# Fitting a helical minibinder to a DUF2190 family protein

A methionine on one of the target's strands touches four binder side chains in the starting model, with small residues, a phenylalanine and some charged loop positions making up much of the remaining site. The target is a bacterial DUF2190 family protein, and the binder is a 74-residue miniprotein that meets it mainly through its second and third helices.

Target sequence: MAANRKFQDSRHLSVTVSDPTTPAAGDPVRWGDRVGVAEKDERADGVTEVDFGGAYDLSVKGVNDGGNSAVVPGDSIYYVDADTPKLSKKVTGGTFYGFAMEAVDAGATATITVATR

Starting binder: SEEEERYRREFERLLRELLSHAGEYPELVARYYRIIMTFYEEGTEYETLVEILRVILRRLRKAIERKRAEEENQ

A model of the two together, with the target as the first chain:
């Protein structure tokens, strides 16, 4: 165990996320280059408990940089701050989030299981 | 540590279960295998890998049950 360790477990951290502005429980979130899920609503002090790993049911849209594109299991999913939903196959302006475990029809939005770490 | 080694053994056990379905569900197993092995190669901790792989297997088991039910109706 390194003497310079600040936390024993870095998968679950309490941070002020980079996006969204006010995370709610279950929301995908971004903290710099890391991504995860808000475990609870943002606290009054602006801090959010985030799980940076695992598999979660999240809203995903079947689009890539070129337009409508179906999602299939194994597809790379990216987080784009300005999008609703945040998660899709769009790479431009996105932060890698994880992999889809289910399909989404081209152009559709669906809640599917996404694996991240 | 002993806890990490326990998770490593569990990871290996669950991975063998996933691959045991490759004959019947080759494409889906290959896609899930790619997910888990990508995270493994990136250095994801065994506890997290086990959690993800358990979700993968729950989904696969449900798909198997649905297919078997459909075969009974043929």
């Amino acid at each position: 165990m390194a003497a310079n360790r600040k936390f024993q477990d870095s998968r679950h951290l309490s941070v002020t996320v980079s996006d969204p502005t006010t995370p709610a429980a279950g929301d995908p979130v971004r903290w710099g280059d890391r991504v995860g899920v808000a475990e609870k609503d943002e606290r009054a002090d602006g801090v959010t408990e985030v799980d940076f790993g695992g598999a979660y049911d999240l809203s995903v849209k079947g689009v890539n940089d070129g337009g409508n594109s179906a999602v299939v299991p194994g597809d790379s999913i990216y987080y784009v701050d300005a999008d609703t939903p945040k998660l899709s196959k769009k790479v431009t302006g996105g932060t890698f989030y994880g992999f889809a475990m289910e399909a989404v029809d081209a152009g559709a939005t669906a809640t599917i299981t996404v694996a991240t770490r | 540590s002993e806890e990490e080694e326990r998770y490593r053994r569990e990871f290996e056990r669950l991975l063998r279960e996933l691959l045991s379905h490759a004959g019947e569900y080759p494409e889906l197993v290959a896609r899930y295998y790619r997910i888990i092995m990508t995270f493994y190669e990136e250095g994801t901790e065994y506890e997290t890998l086990v959690e993800i792989l358990r979700v993968i297997l729950r989904r696969l088991r449900k798909a198997i049950e649905r297919k078997r039910a459909e075969e009974e109706n043929q």

Nothing here has been assayed, and all structures and effects on binding are a model's predictions. Each mutant is built on the best design so far and compared with it. Edited residues always belong to the binder.

## 1. Thr44Ala + Thr48Trp

Q: Loop residue Thr44 rests against the target's Arg117, and Thr48 on helix 3 hydrogen-bonds to its Arg11. What happens when one shrinks and the other grows?

A: Predicted affinity decreases sharply, and no reliable bound arrangement emerges. Lost threonine contacts or tryptophan's bulk could be responsible.

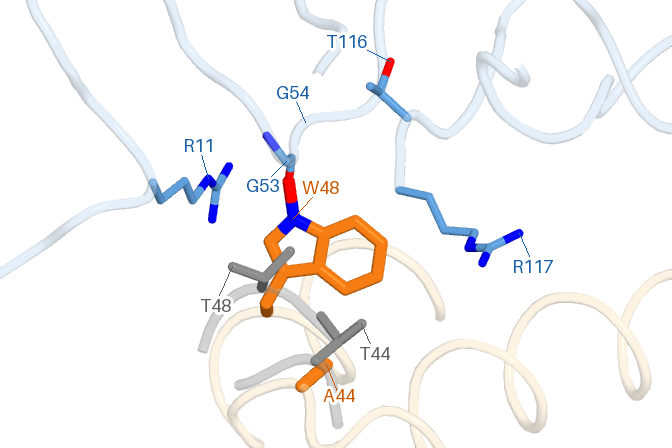
Thr48Trp and Thr44Ala near Arg11 and Arg117, with old side chains gray, new ones orange and target residues blue. Each close-up shows one of several predicted models, with close polar atoms joined by dashes; the text goes by what most predictions agree on, which may be fewer bonds.

## 2. Phe39Leu + Val55Thr

Q: Phe39 on helix 2 touches the target's Phe99, Ala115, Thr116 and Arg117, while Val55 on helix 3 meets its Ala55 and Met101. Can leucine and threonine stand in?

A: The pair is predicted to be strongly deleterious, leaving the binder's placement uncertain. A hydroxyl in a greasy contact may be costly, but the edits are not separated here.

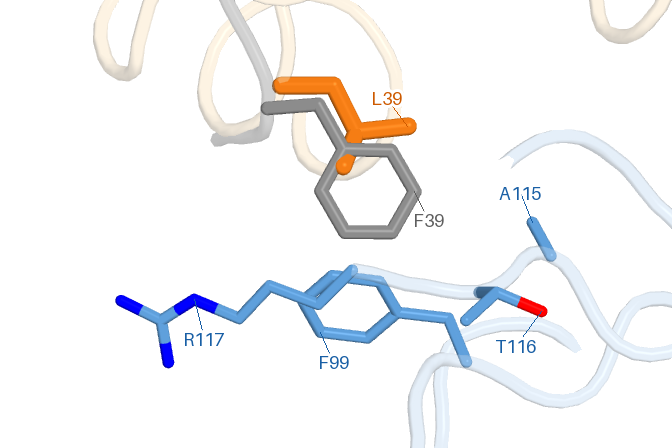
Phe39Leu beside the target's Phe99, Ala115, Thr116 and Arg117.

## 3. Glu42Trp + Ile52Val

Q: Glu42 on helix 2 forms a salt bridge with the target's Arg117, and Ile52 on helix 3 lies over its Gly54. How do tryptophan and valine fare?

A: This mutant badly underperforms in silico, with no dependable docking. Tryptophan may fit poorly, or valine may be too short to reach the glycine.

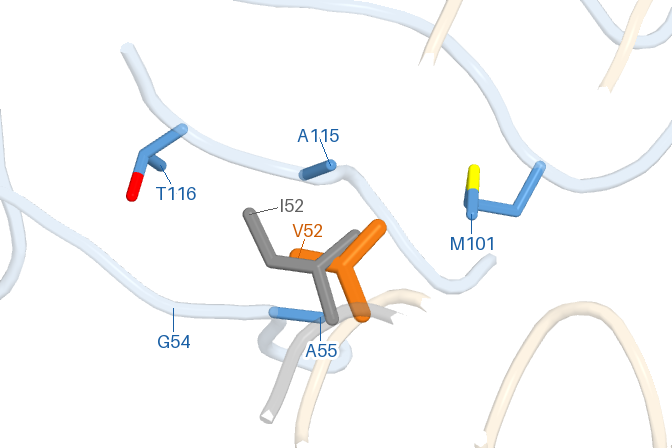
Ile52Val with the target's Gly54, Ala55 and Ala115.

## 4. Arg59Leu

Q: Arg59 on helix 3 leans on the target's Met101 and pairs with its negatively charged Glu102. What does an uncharged leucine do there?

A: Predicted affinity increases greatly, making this the best design so far. Leu59 loses the salt bridge but still touches both residues and adds the target's Thr113. A compact hydrophobic group probably suits the methionine's surroundings better than a flexible charged one that prefers water.

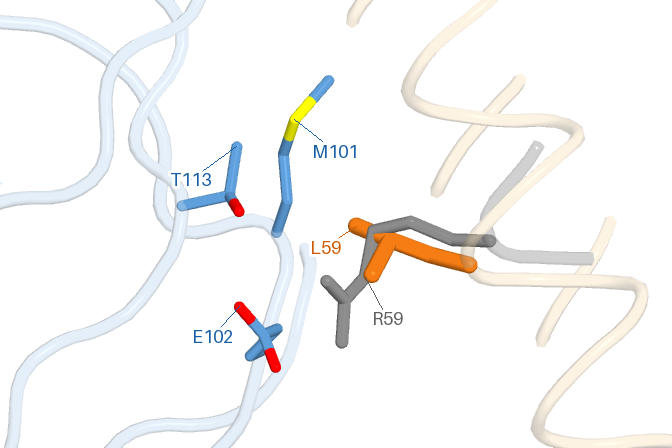
Arg59Leu against the target's Met101, Glu102 and Thr113.

## 5. Phe39Leu

Q: Phe39 spans the target's Phe99 and the stretch from Ala115 to Arg117. With Leu59 in place, what does the leucine edit do alone?

A: It is predicted to be neutral, so Phe39 stays. Leu39 keeps the target's Phe99 and Arg117, while the binder's Ile52 picks up Ala115. This casts suspicion on Val55Thr in mutant 2, although that design still had Arg59.

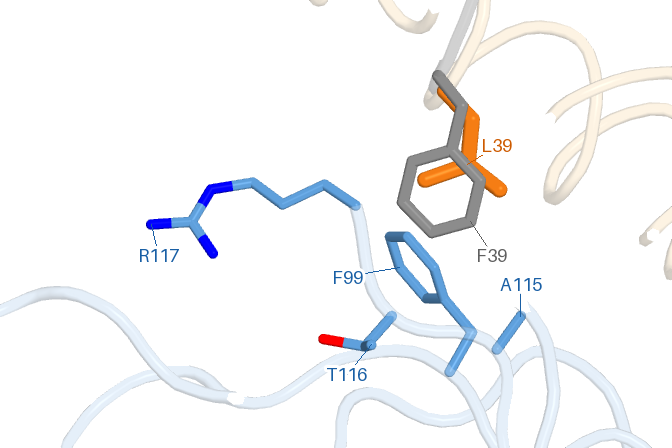
Phe39Leu with the target's Phe99 and Ala115 through Arg117.

## 6. Glu51Tyr

Q: Glu51 on helix 3 makes a salt bridge with the target's Arg11. Can an aromatic ring take its place?

A: The result is a far poorer predicted binder. Tyr51 lies against the target's Gly54 and Ala55 and hydrogen-bonds to the latter's backbone, but these gains apparently cannot replace the charge pair.

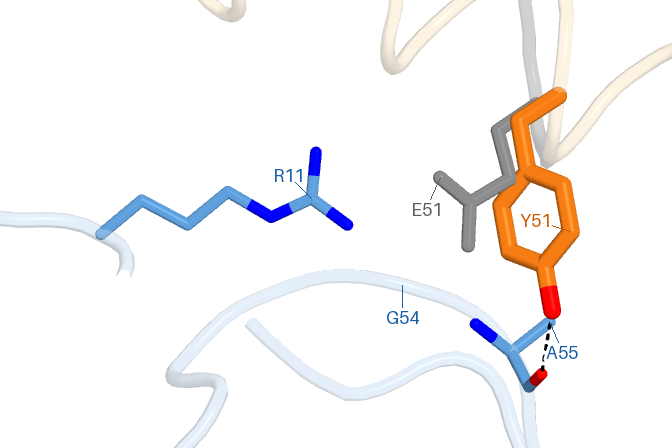
Glu51Tyr near the target's Arg11, Gly54 and Ala55.

## 7. Glu42Gln + Leu59Phe

Q: Glu42 pairs with the target's Arg117, and Leu59 sits among its Met101, Glu102 and Thr113. What if the first loses its charge and the second gains a ring?

A: Predicted affinity decreases steeply, and the model cannot place the binder with confidence. Phenylalanine may be too bulky, though the missing charge could contribute.

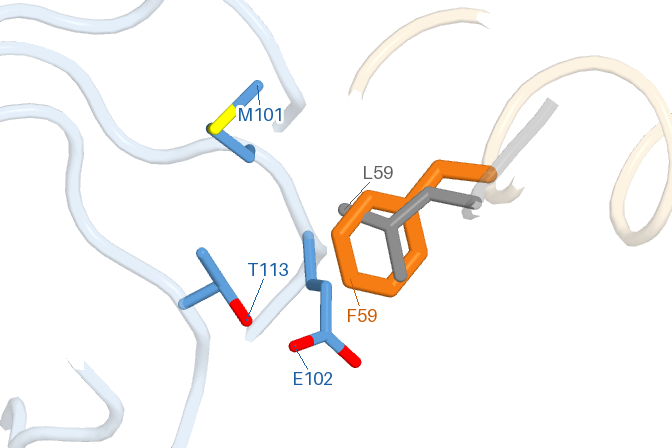
Leu59Phe beside the target's Met101, Glu102 and Thr113.

## 8. Arg31Gln

Q: Arg31 on helix 2 lies along the target's Pro73 and hydrogen-bonds to its backbone. Will a shorter polar side chain serve?

A: The edit is predicted to be highly deleterious. Gln31 only grazes the proline, and the hydrogen bond is gone, suggesting that this loop calls for arginine's reach.

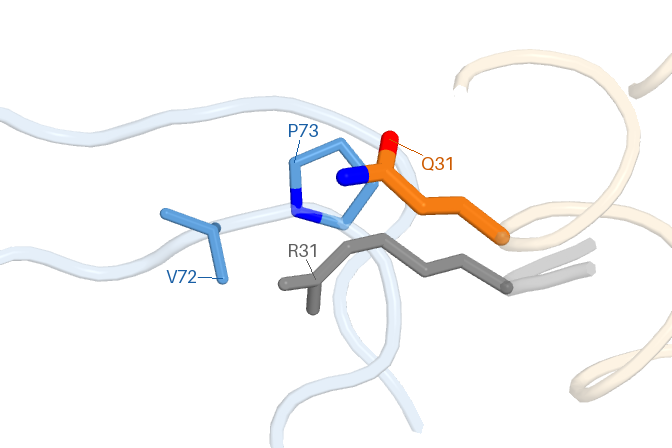
Arg31Gln next to the target's Val72 and Pro73.

## 9. Ile56Met + Glu72Gly

Q: On helix 3, Ile56 touches the target's Met101, while Glu72, near the binder's end, has no lasting target contact. What do methionine and glycine bring?

A: This mutant outperforms the best design so far in silico, and both edits carry forward. Met56 still meets Met101, Gly72 stays off the interface, and the binder's Ile52 gains the target's Ala115. An unbranched side chain at 56 may let the helix settle more snugly, but neither edit is tested alone.

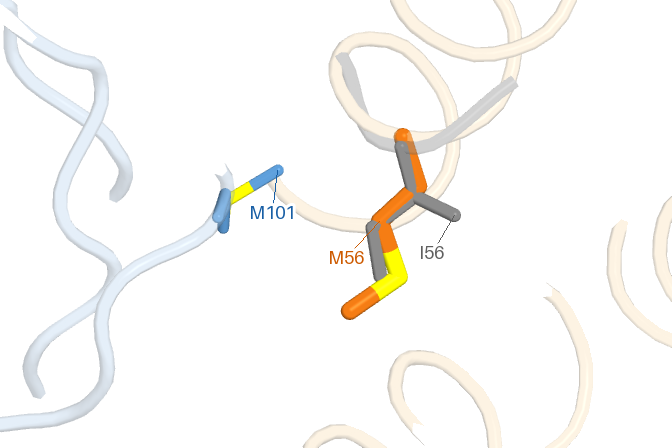
Ile56Met against the target's Met101.

## 10. Glu41Asp

Q: Glu41 on helix 2 has no regular partner on the target. Does shortening it matter?

A: Predicted affinity is about the same, and the edit is not kept. Asp41 retains the charge and also stays off the target, which likely explains the result.

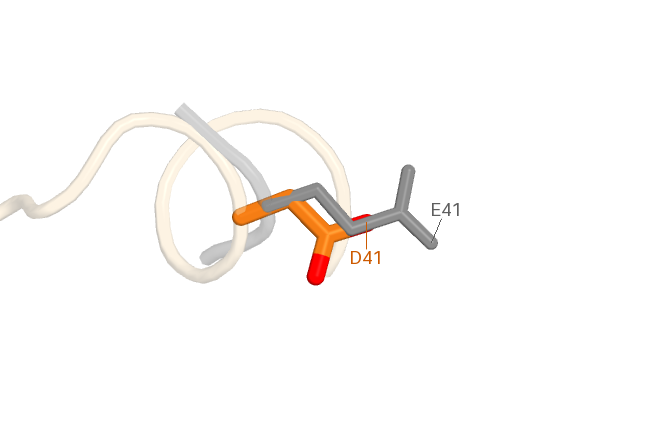
Glu41Asp, with no target residue close enough to draw.

## 11. Thr48Tyr

Q: Thr48 touches and hydrogen-bonds to the target's Arg11. What happens when its hydroxyl is carried on a large ring?

A: This is a poorer predicted binder. Tyr48 contacts the target's Arg11, Gly53, Gly54 and Arg117, with hydrogen bonds to the backbone of Gly54 and Thr116. However, the hydrogen bond to Arg11 disappears and the binder's Phe39 loses Thr116, so the ring may disturb more than it adds.

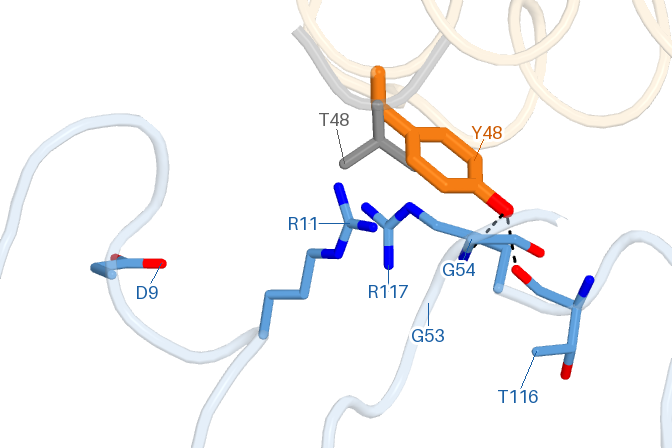
Thr48Tyr among the target's Arg11, Gly53, Gly54, Thr116 and Arg117.

## 12. Glu45Asn

Q: Glu45, in the loop between helices 2 and 3, makes no persistent target contact. Does its charge count?

A: Removing it is predicted to be neutral, and Glu45 stays. Asn45 finds no lasting partner either, so the position probably contributes little.

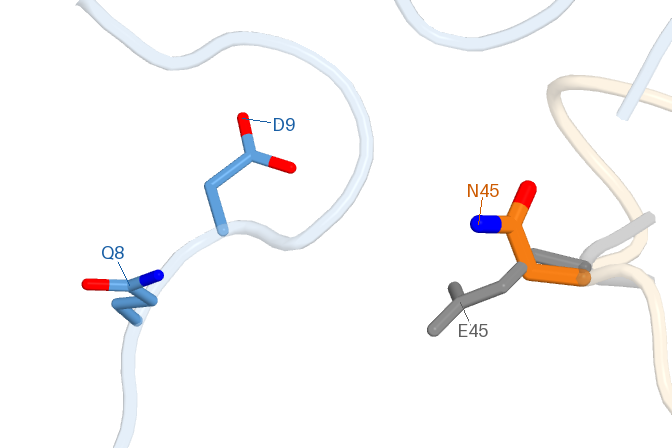
Glu45Asn with the target's Gln8 and Asp9.

## 13. Tyr32Ile + Glu42His

Q: Tyr32 on helix 2 rests on the target's Met101 and hydrogen-bonds to its backbone, while Glu42 pairs with the target's Arg117. How do isoleucine and histidine compare?

A: They underperform by a wide margin in silico, giving no trustworthy complex. Losing the ring, the salt bridge or both could explain it.

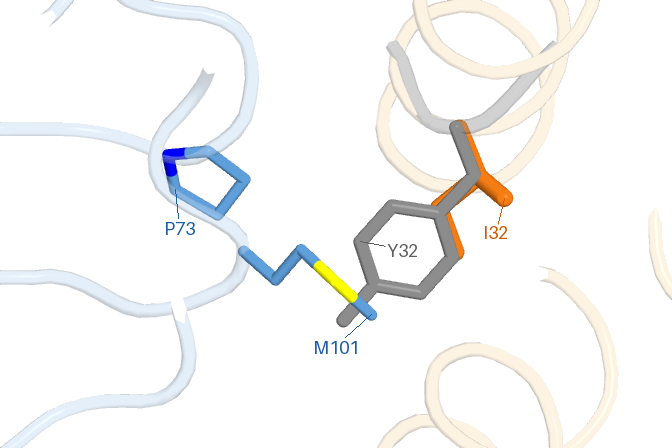
Tyr32Ile laid onto the earlier design's pose, near the target's Pro73 and Met101.

## 14. Phe39Glu + Met56Ile

Q: Phe39 covers the target's Phe99 and Ala115 through Arg117, and Met56 touches its Met101. What follows from an acid at 39 and a return to isoleucine at 56?

A: Predicted affinity decreases markedly. Glu39 holds no stable contact, Ile56 only brushes Met101, and the binder shifts, breaking Arg31's hydrogen bond to the target's Pro73. Earlier designs accommodate Ile56, so a charge on the hydrophobic patch is the likelier cause, though it is not isolated.

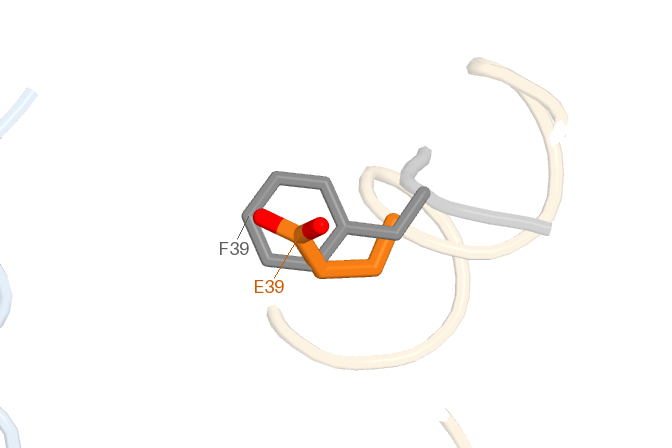
Phe39Glu, with the old binder laid onto the new pose and no target residue close enough to draw.

## 15. Glu42Met

Q: Glu42 both lies against the target's Arg117 and forms a salt bridge with it. What does a long, uncharged side chain do?

A: It makes a comparable predicted binder and is not adopted. Met42 still rests on the arginine and hydrogen-bonds to it through the binder's backbone. The salt bridge thus seems replaceable, so its loss alone may not explain mutants 3, 7 and 13.

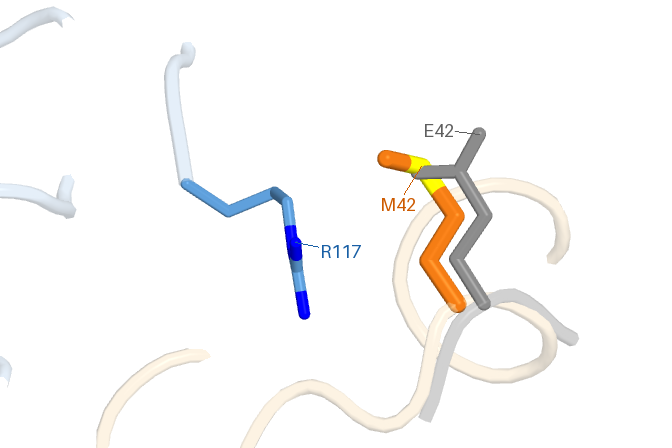
Glu42Met alongside the target's Arg117.

## 16. Tyr32Phe + Glu45Met

Q: Tyr32 offers a ring and a hydrogen bond to the target's Met101, while Glu45 has no steady partner. What if the hydroxyl goes and the loop gains a methionine?

A: The pair is predicted to be neutral, and neither edit is kept. Phe32 stays against Met101 without the hydrogen bond, and Met45 remains unengaged. The ring appears to matter more than its hydroxyl.

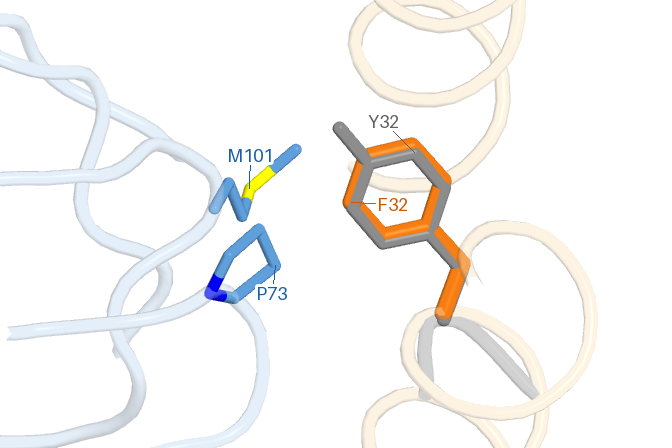
Tyr32Phe near the target's Pro73 and Met101.

## What this target wants

The best design overall is mutant 9, carrying Ile56Met + Arg59Leu + Glu72Gly. It is a far better predicted binder than the start, with a confidently modelled interface.

Final binder: SEEEERYRREFERLLRELLSHAGEYPELVARYYRIIMTFYEEGTEYETLVEILRVMLRLLRKAIERKRAEEGNQ

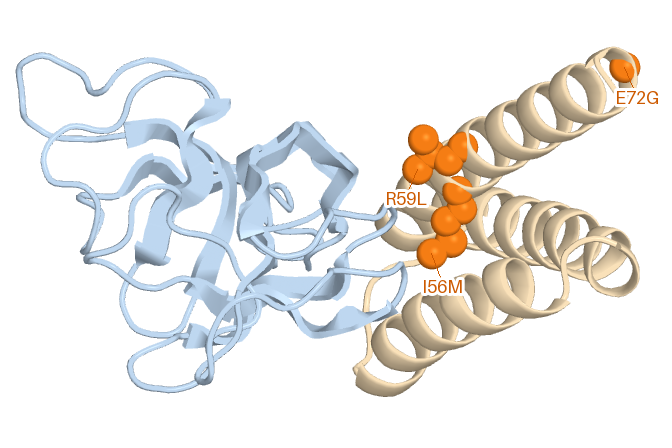
The final complex, with the target pale blue, the binder pale orange and side chains that differ from the start as orange spheres.

The predictions favor hydrophobic side chains around the target's Met101. Leucine at binder position 59 has the clearest support, while methionine at 56, valine at 55 and an aromatic ring at 32 rest on paired edits. Beside the target's Phe99, binder position 39 accepts phenylalanine or leucine.

Among polar contacts, the predictions favor keeping the binder's Arg31 for the target's Pro73 backbone, and its Glu51 and small Thr48 for the target's Arg11. Position 42 can meet the target's Arg117 with glutamate or methionine, and positions 41 and 45 tolerate the edits tried.

They argue against large rings at 48 and 51, even when these add contacts, and against shortening Arg31. Less certainly, they also disfavor a ring at 59, a hydroxyl at 55 and an acid at 39.